Interviewer: The target is a bacterial transcriptional regulator of the XRE family: MTLLSMQKLTIQPGRPPGTPTYESEPALAFGRAVRAARVAQGVAQDDFAFQAGISRSHMGKIERGEHVPTLPLILKIATALGISASELMAATEKNLNSGSELQGSP

The starting binder is a nanobody, numbered sequentially along its chain: QLQLQESGPGLVKPSETLSLTCTVSGGSVSSSKVFWGWIRQPPGKGLEWIGHIMYGRWPMYNPSLENRVTISVDTSKNQFSLKLSSVTAADTAVYYCARTLLFRRPYYHRGQGTLVTVSS

The predicted pose of the binder on its target:
Amino acid sequence: MTLLSMQKLTIQPGRPPGTPTYESEPALAFGRAVRAARVAQGVAQDDFAFQAGISRSHMGKIERGEHVPTLPLILKIATALGISASELMAATEKNLNSGSELQGSP
Amino acid sequence: QLQLQESGPGLVKPSETLSLTCTVSGGSVSSSKVFWGWIRQPPGKGLEWIGHIMYGRWPMYNPSLENRVTISVDTSKNQFSLKLSSVTAADTAVYYCARTLLFRRPYYHRGQGTLVTVSS
């Protein structure tokens, strides 16, 4: 992104046809962070969705990276996970950084 | 022992705002990992979740109601409240304030309930 460029660059409005309506890599990183935190707490996905105020179907899509949540929804999800939004974002960024092969011995 | 007591008008005119308060004793509305919430039961129907709030965090509302609902906390009075705007006869119900613990969805500790009738 070159939004700070003073040259005559144009940021195209909207998305080209056939392109996803969201950035998939951040959605996957966020969904993994949410799922990992939920599973660590031993909480079923439907109970978690209820406490976050959304349907089970919607939560499932978020956890699988098929939807990008809005900022208000991110705040609700963090509350339902019992963590801060900053902690949730840190976990998300960790997943983005490990999107390349992460070498470690489990 | 935790006690929850609903208060507010039992009769509200159509198009006006339903306003209820829940007074908490034996616990604090500012407690961590606790949701303070409202549920209702229309006559002859099952319980409907309205929404809930954890102190210091963004509130959560039933999507079917969220455009009309505000839940807030008053720590100075150890209370939390419900405002439901633009009411109709469909909003007639017994309203309960309730507490649930994080990760404990089906286990509400609730008050006695108060009937609110929406009528001309």

Where do they meet?

Designer: On a mostly helical surface. The binder's CDR2 lies against target Q51, A52, K76 and T79, while CDR3 reaches target Q41, V43, D47, F50, Q51, A80 and L81. CDR1 contributes F35, and the framework W49. All structures and outcomes here come from computation, with no assay behind them.

Interviewer: Take the starting design as the incumbent, the best so far. In which direction does M60->G/R105->Y shift affinity?

Designer: Downward; predicted affinity drops. In the incumbent, M60 rests against target A52, K76 and T79, and R105 forms a salt bridge with target D47. Glycine removes the first side chain and tyrosine the second's charge. The mutant cannot be placed reliably, and either loss might be responsible.

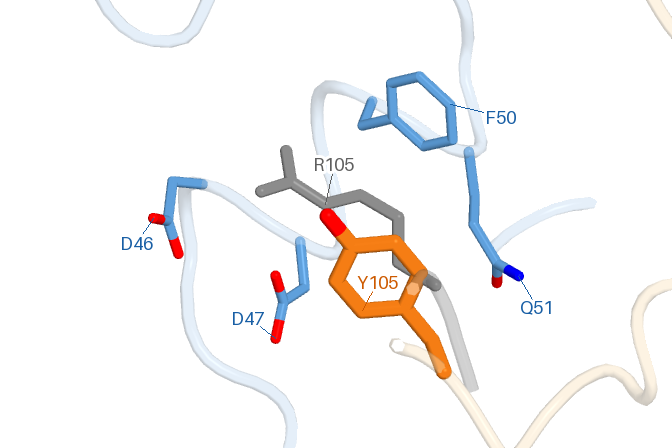
R105->Y is overlaid on the earlier pose near target D46, D47 and F50, with the old side chain gray, the new one orange and target residues blue. Here and below, any dashes link polar atoms that lie close in one sampled model; the text follows the consensus of the predictions, so the two can differ.

Interviewer: After F35->T/R57->W/L102->R, does the binder attach better?

Designer: No, it is predicted to attach less well. F35 ordinarily covers target Q51 and T79, R57 in CDR2 hydrogen-bonds to target T79 and the I83 backbone, and L102 in CDR3 touches target A80. All three change in shape or polarity, and no dependable pose emerges to suggest which matters most.

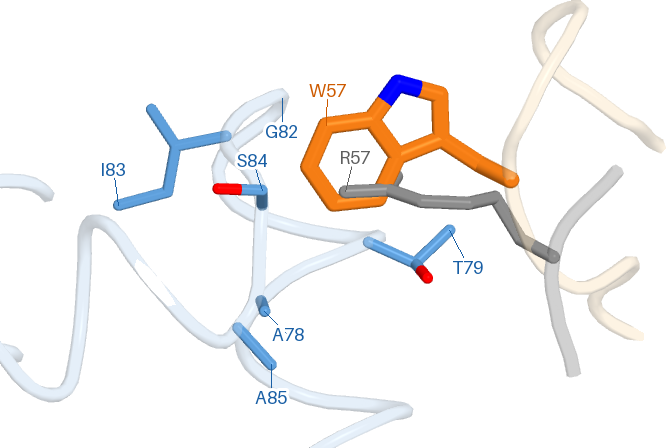
R57->W is shown beside target T79, I83 and S84.

Interviewer: Does W58->E/L102->N/R104->T strengthen or weaken the complex?

Designer: It weakens the modelled complex, leaving its arrangement uncertain. W58 only grazes target L75 and K76, as R104 does target Q51. L102 has the firmer contact, with target A80, whose methyl group may suit a polar asparagine poorly, though that substitution is not tested alone.

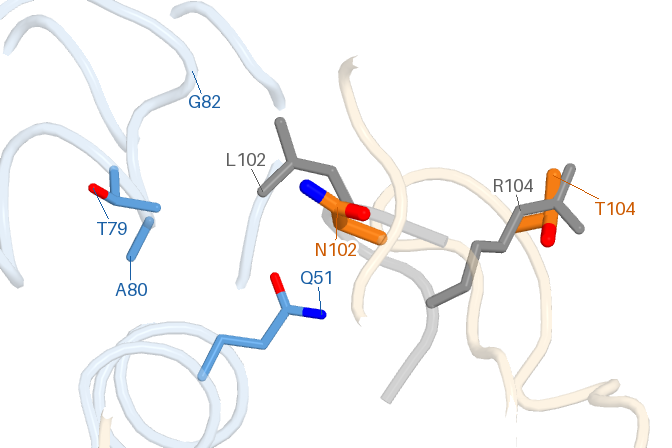
L102->N and R104->T are laid onto the earlier pose near target Q51, T79 and A80.

Interviewer: True or false: F35->R/P59->Y/Y108->W makes a weaker binder.

Designer: True, according to the prediction, which finds no trustworthy pose. Arginine puts a charge where the F35 ring meets target Q51 and T79. Tyrosine replaces a rigid CDR2 proline that skims target K76, and tryptophan enlarges the CDR3 ring beside target F50. Any of these could disturb the fit.

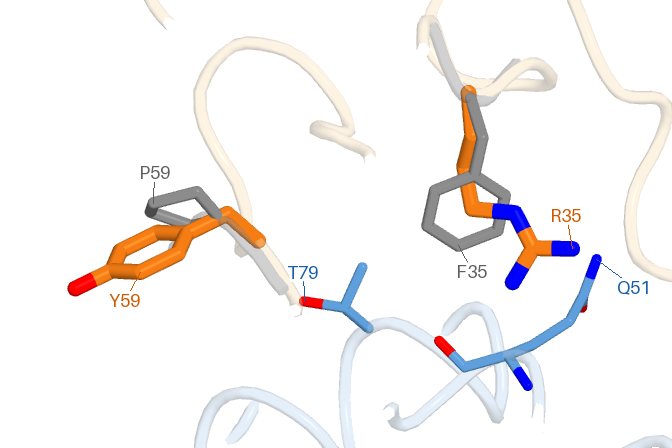
F35->R and P59->Y are superimposed on the earlier pose, with target Q51 and T79.

Interviewer: Would the mutant with R57->W alone bind less well than the incumbent?

Designer: Yes, it is expected to bind less well, and its placement is unclear. Arginine lies along target T79 and hydrogen-bonds to both that residue and the target's I83 backbone. Tryptophan offers plenty of surface, but presumably cannot match that flexible reach and those multiple donors.

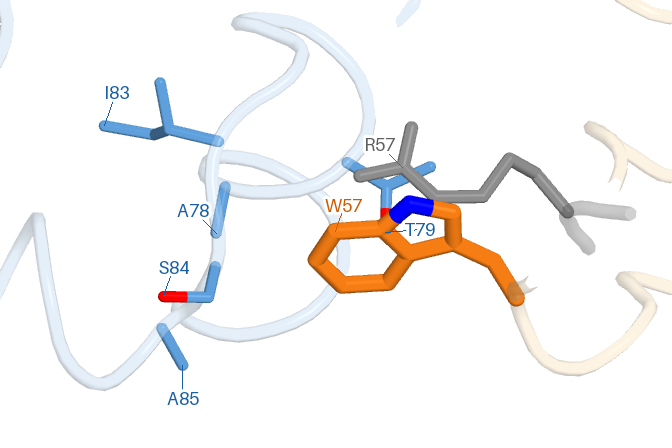
R57->W appears among target A78, T79, I83 and S84.

Interviewer: Which better describes T100->N, a stronger binder than the incumbent or a weaker one?

Designer: A stronger one in the prediction, so it becomes the incumbent. Threonine at this CDR3 position hardly reaches target Q51, whereas asparagine hydrogen-bonds to it. The amide extends farther from the backbone than threonine's hydroxyl, which probably closes the gap.

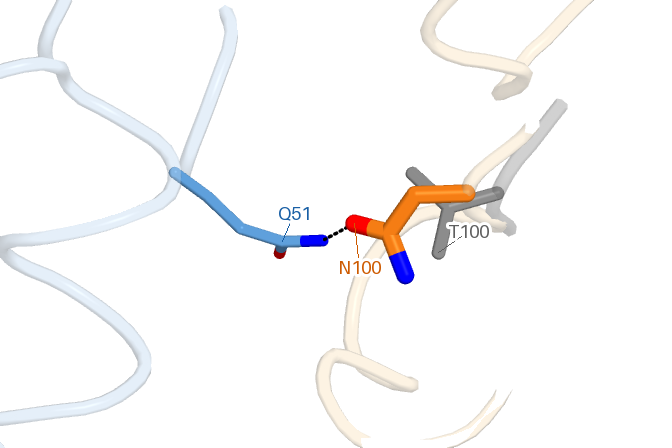
T100->N is shown next to target Q51.

Interviewer: With N100 in place, which way does H52->W move affinity?

Designer: Sharply downward, as computed. The binder's H52, in CDR2, sits against target Q51 and hydrogen-bonds to its backbone. The mutant has no reliable pose, but a likely explanation is that the larger indole neither fits that space nor preserves the bond.

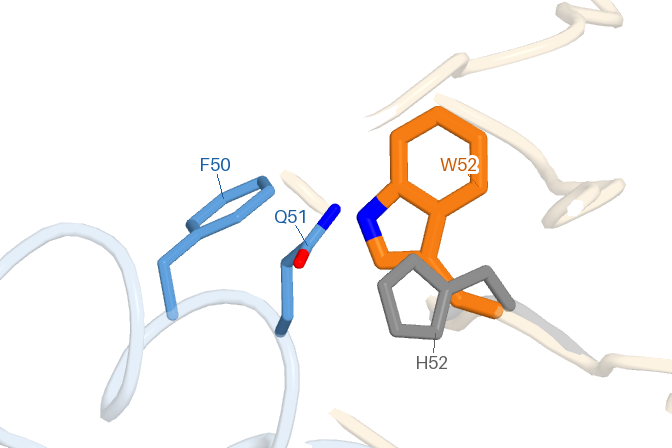
H52->W is overlaid on the earlier pose beside target F50 and Q51.

Interviewer: Does the binder attach better after M60->I?

Designer: Yes, it is predicted to, and I60 joins N100 in the incumbent. Isoleucine touches the same target residues as methionine, A52, K76 and T79, so the contacts alone do not explain the gain. Perhaps a branched, less flexible side chain settles there at lower cost.

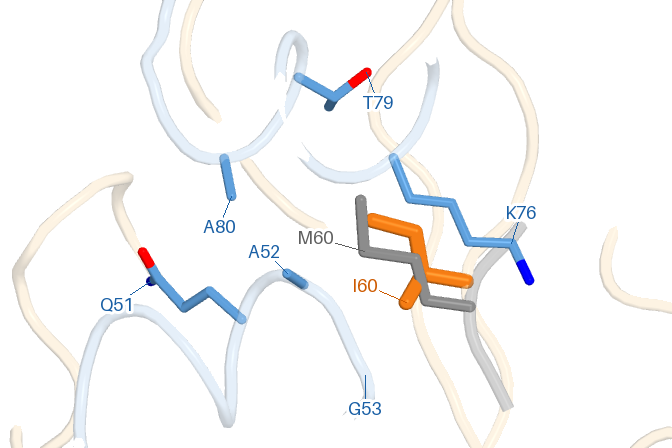
M60->I is shown against target A52, K76 and T79.

Interviewer: Does F103->G strengthen or weaken the complex?

Designer: Neither, in the prediction, so the incumbent keeps F103. Glycine gives up the ring's contacts with target Q41, V43 and L81 but retains the backbone hydrogen bond to target Q51. Meanwhile, binder W58 comes to rest on target L75, which may offset the loss.

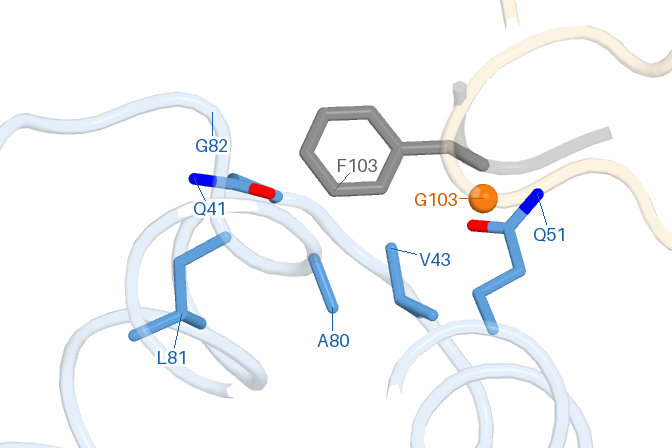
F103->G is shown with target Q41, V43, Q51 and L81.

Interviewer: True or false: Y61->D/Y108->F weakens binding.

Designer: False; predicted binding barely shifts, and neither substitution is kept. Position 61 in CDR2 only brushes target G53 with either side chain. Phenylalanine at 108 meets target F50 as tyrosine does, suggesting that the hydroxyl adds little.

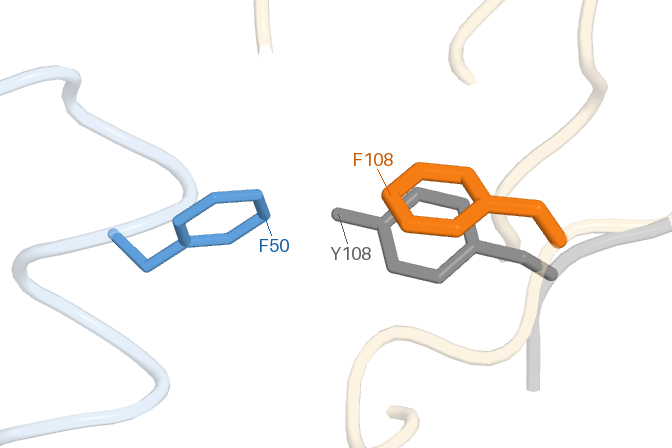
Y108->F is shown beside target F50.

Interviewer: Would R105->Y/Y108->D bind less well than the incumbent?

Designer: No, it is expected to bind better, and both substitutions carry forward. R105, which by now pairs with target D46 and D47, loses those salt bridges on becoming tyrosine but still touches target F50. Position 108 lets go of target F50 and has no lasting partner. These are losses, so the contacts do not account for the improvement.

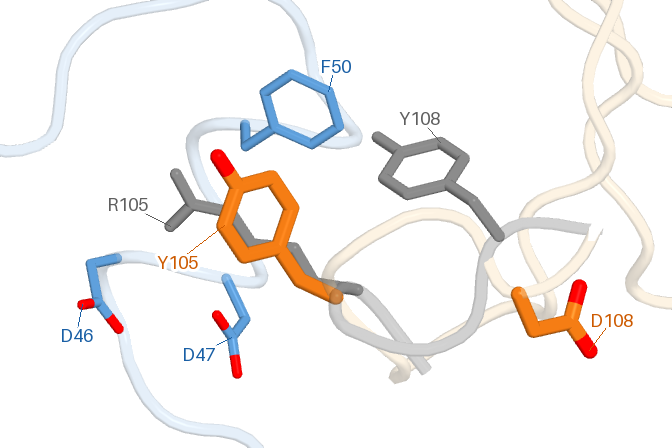
R105->Y and Y108->D appear with target D46, D47 and F50.

Interviewer: Is F35->R/L102->F/Y105->R a stronger or a weaker binder than this incumbent?

Designer: A far weaker one by prediction, with no settled pose. Arginines replace the ring against target Q51 and T79 and the ring against target F50, while a bulkier side chain faces target A80. Both mutants with F35->R fare poorly, hinting that charge is unwelcome there, though each has other substitutions.

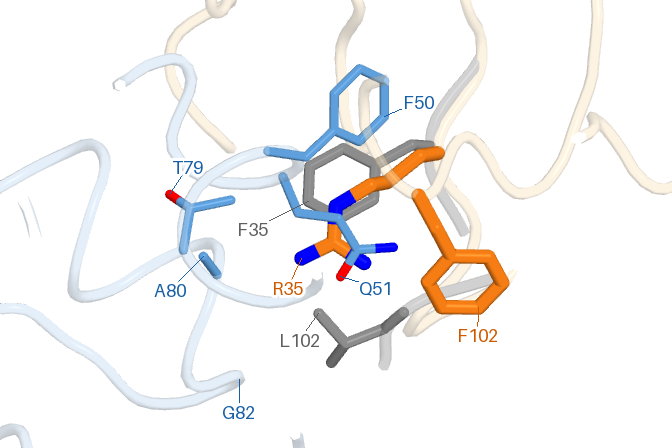
L102->F and F35->R are laid onto the earlier pose near target Q51, T79 and A80.

Interviewer: Predict the direction in which R57->S shifts affinity.

Designer: Steeply downward in the model. Serine still touches target T79, but the hydrogen bonds to target T79 and the I83 backbone are gone, probably because it is too short. Since bulky tryptophan also falls behind, the position seems to need arginine's combination of length and hydrogen bonding.

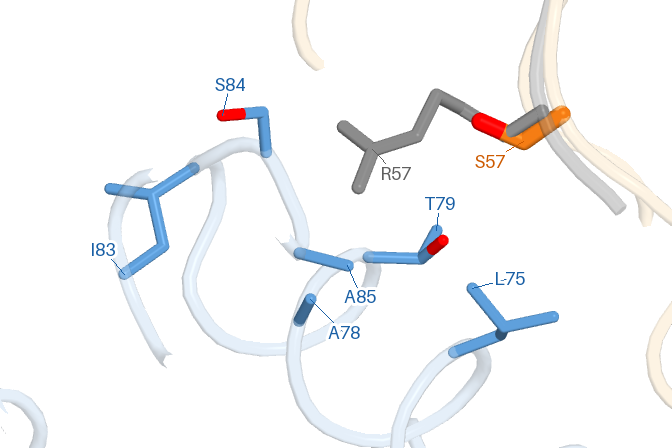
R57->S is shown near target A78, T79 and I83.

Interviewer: After R57->H/I60->N, does the binder attach better?

Designer: No, its predicted attachment is much poorer, and its position is uncertain. Histidine is probably too short to reproduce the R57 bonds. Asparagine brings a polar amide to where isoleucine nestles against target A52, K76 and T79. Both could hurt.

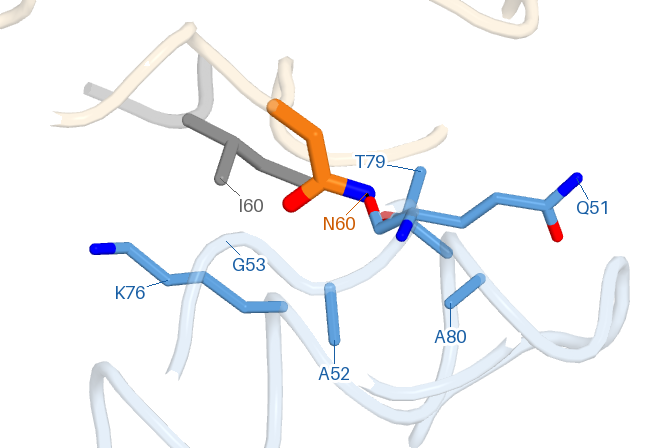
I60->N is shown facing target A52, K76 and T79.

Interviewer: Does F103->D/R104->G strengthen or weaken the complex?

Designer: It greatly weakens the computed complex, and no convincing pose remains. In the incumbent, both residues hydrogen-bond to target Q51 through their backbones. Since F103->G is tolerated, losing the ring is an insufficient explanation. A charge near the target's nonpolar V43 and L81 may be costly, or glycine at 104 may loosen the loop.

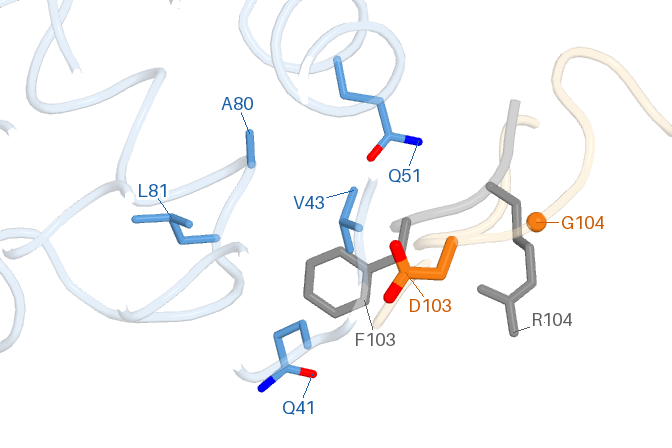
F103->D and R104->G are overlaid on the earlier pose near target V43, Q51 and L81.

Interviewer: True or false: N100->P makes a weaker binder.

Designer: True, it is predicted to be much weaker and cannot be positioned with confidence. Proline has no side-chain amide to bond with target Q51. It also constrains the backbone, which could displace the neighboring CDR3 residues that hold the same glutamine.

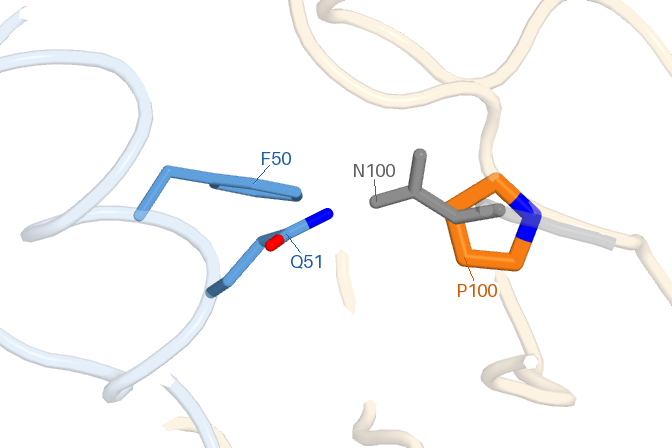
N100->P is superimposed on the earlier pose beside target F50 and Q51.

Interviewer: Would F35->S/R57->I/F103->Y bind less well than the incumbent?

Designer: Yes, far less well in the prediction, with an unresolved pose. Serine removes the ring on target Q51 and T79, isoleucine cannot make arginine's hydrogen bonds, and tyrosine adds a hydroxyl near target V43 and L81. The single substitutions at 57 make that position a suspect without clearing the others.

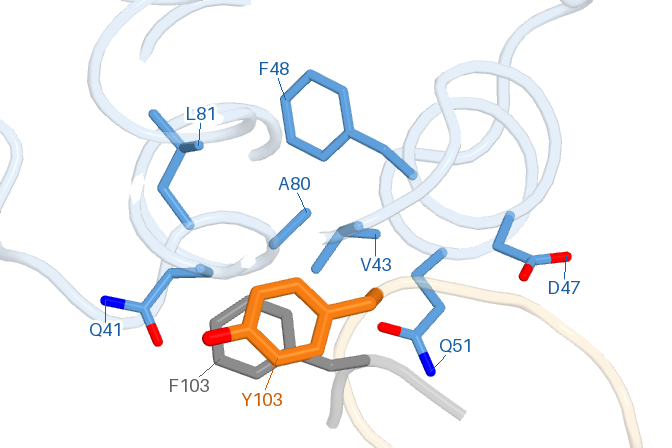
F103->Y is laid onto the earlier pose among target Q41, V43, Q51 and L81.

Interviewer: Which better describes R104->K/Y105->R/P106->K, stronger or weaker than the incumbent?

Designer: Stronger, as modelled, and it takes over. K104 keeps the backbone hydrogen bond to target Q51, and position 106 has no stable target contact before or after. R105 trades tyrosine's contact with target F50 for salt bridges to target D46 and D47. Added positive charge plausibly suits that acidic pair, but an earlier mutant improves while losing these bridges, so arginine alone cannot take the credit.

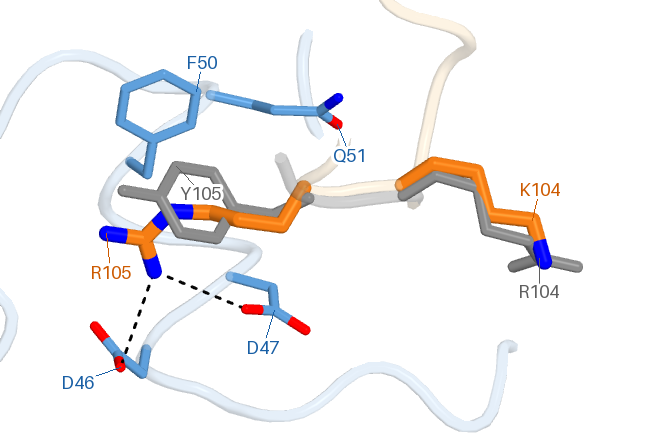
Y105->R and R104->K appear with target D46, D47, F50 and Q51.

Interviewer: Which design ranks highest overall?

Designer: That last mutant, which is predicted to bind far better than the start and differs from it by M60->I/T100->N/R104->K/P106->K/Y108->D: QLQLQESGPGLVKPSETLSLTCTVSGGSVSSSKVFWGWIRQPPGKGLEWIGHIMYGRWPIYNPSLENRVTISVDTSKNQFSLKLSSVTAADTAVYYCARNLLFKRKYDHRGQGTLVTVSS

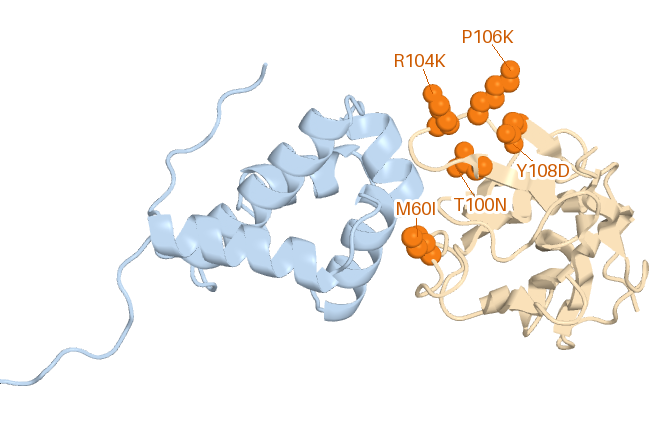
The whole final complex is shown with the target pale blue, the binder pale orange and the side chains that differ from the start as orange spheres.

Interviewer: What does this target want from a binder?

Designer: The predictions favor a binder that surrounds target Q51 and T79. The glutamine is held by a compact histidine at binder position 52, an asparagine at 100, and the CDR3 backbone at 101, 103 and 104. Around the threonine, they favor arginine at 57, reaching on to the target's I83 backbone, and nonpolar isoleucine at 60, alongside M54. Binder F35 spans both target residues, while W49 covers target F50 and G53 and L102 meets target A80, although none of those three is tested alone.

The edges appear more forgiving. Binder position 105 can offer arginine to the target's acidic pair or tyrosine to target F50, depending on its neighbors, and the ring at either 103 or 108 can be spared. The predictions argue against replacing R57, putting a bulky ring at 52 or placing proline at 100. Less certainly, because the evidence comes from combined substitutions, they discourage polar or charged side chains at 35, 60, 102 and 103.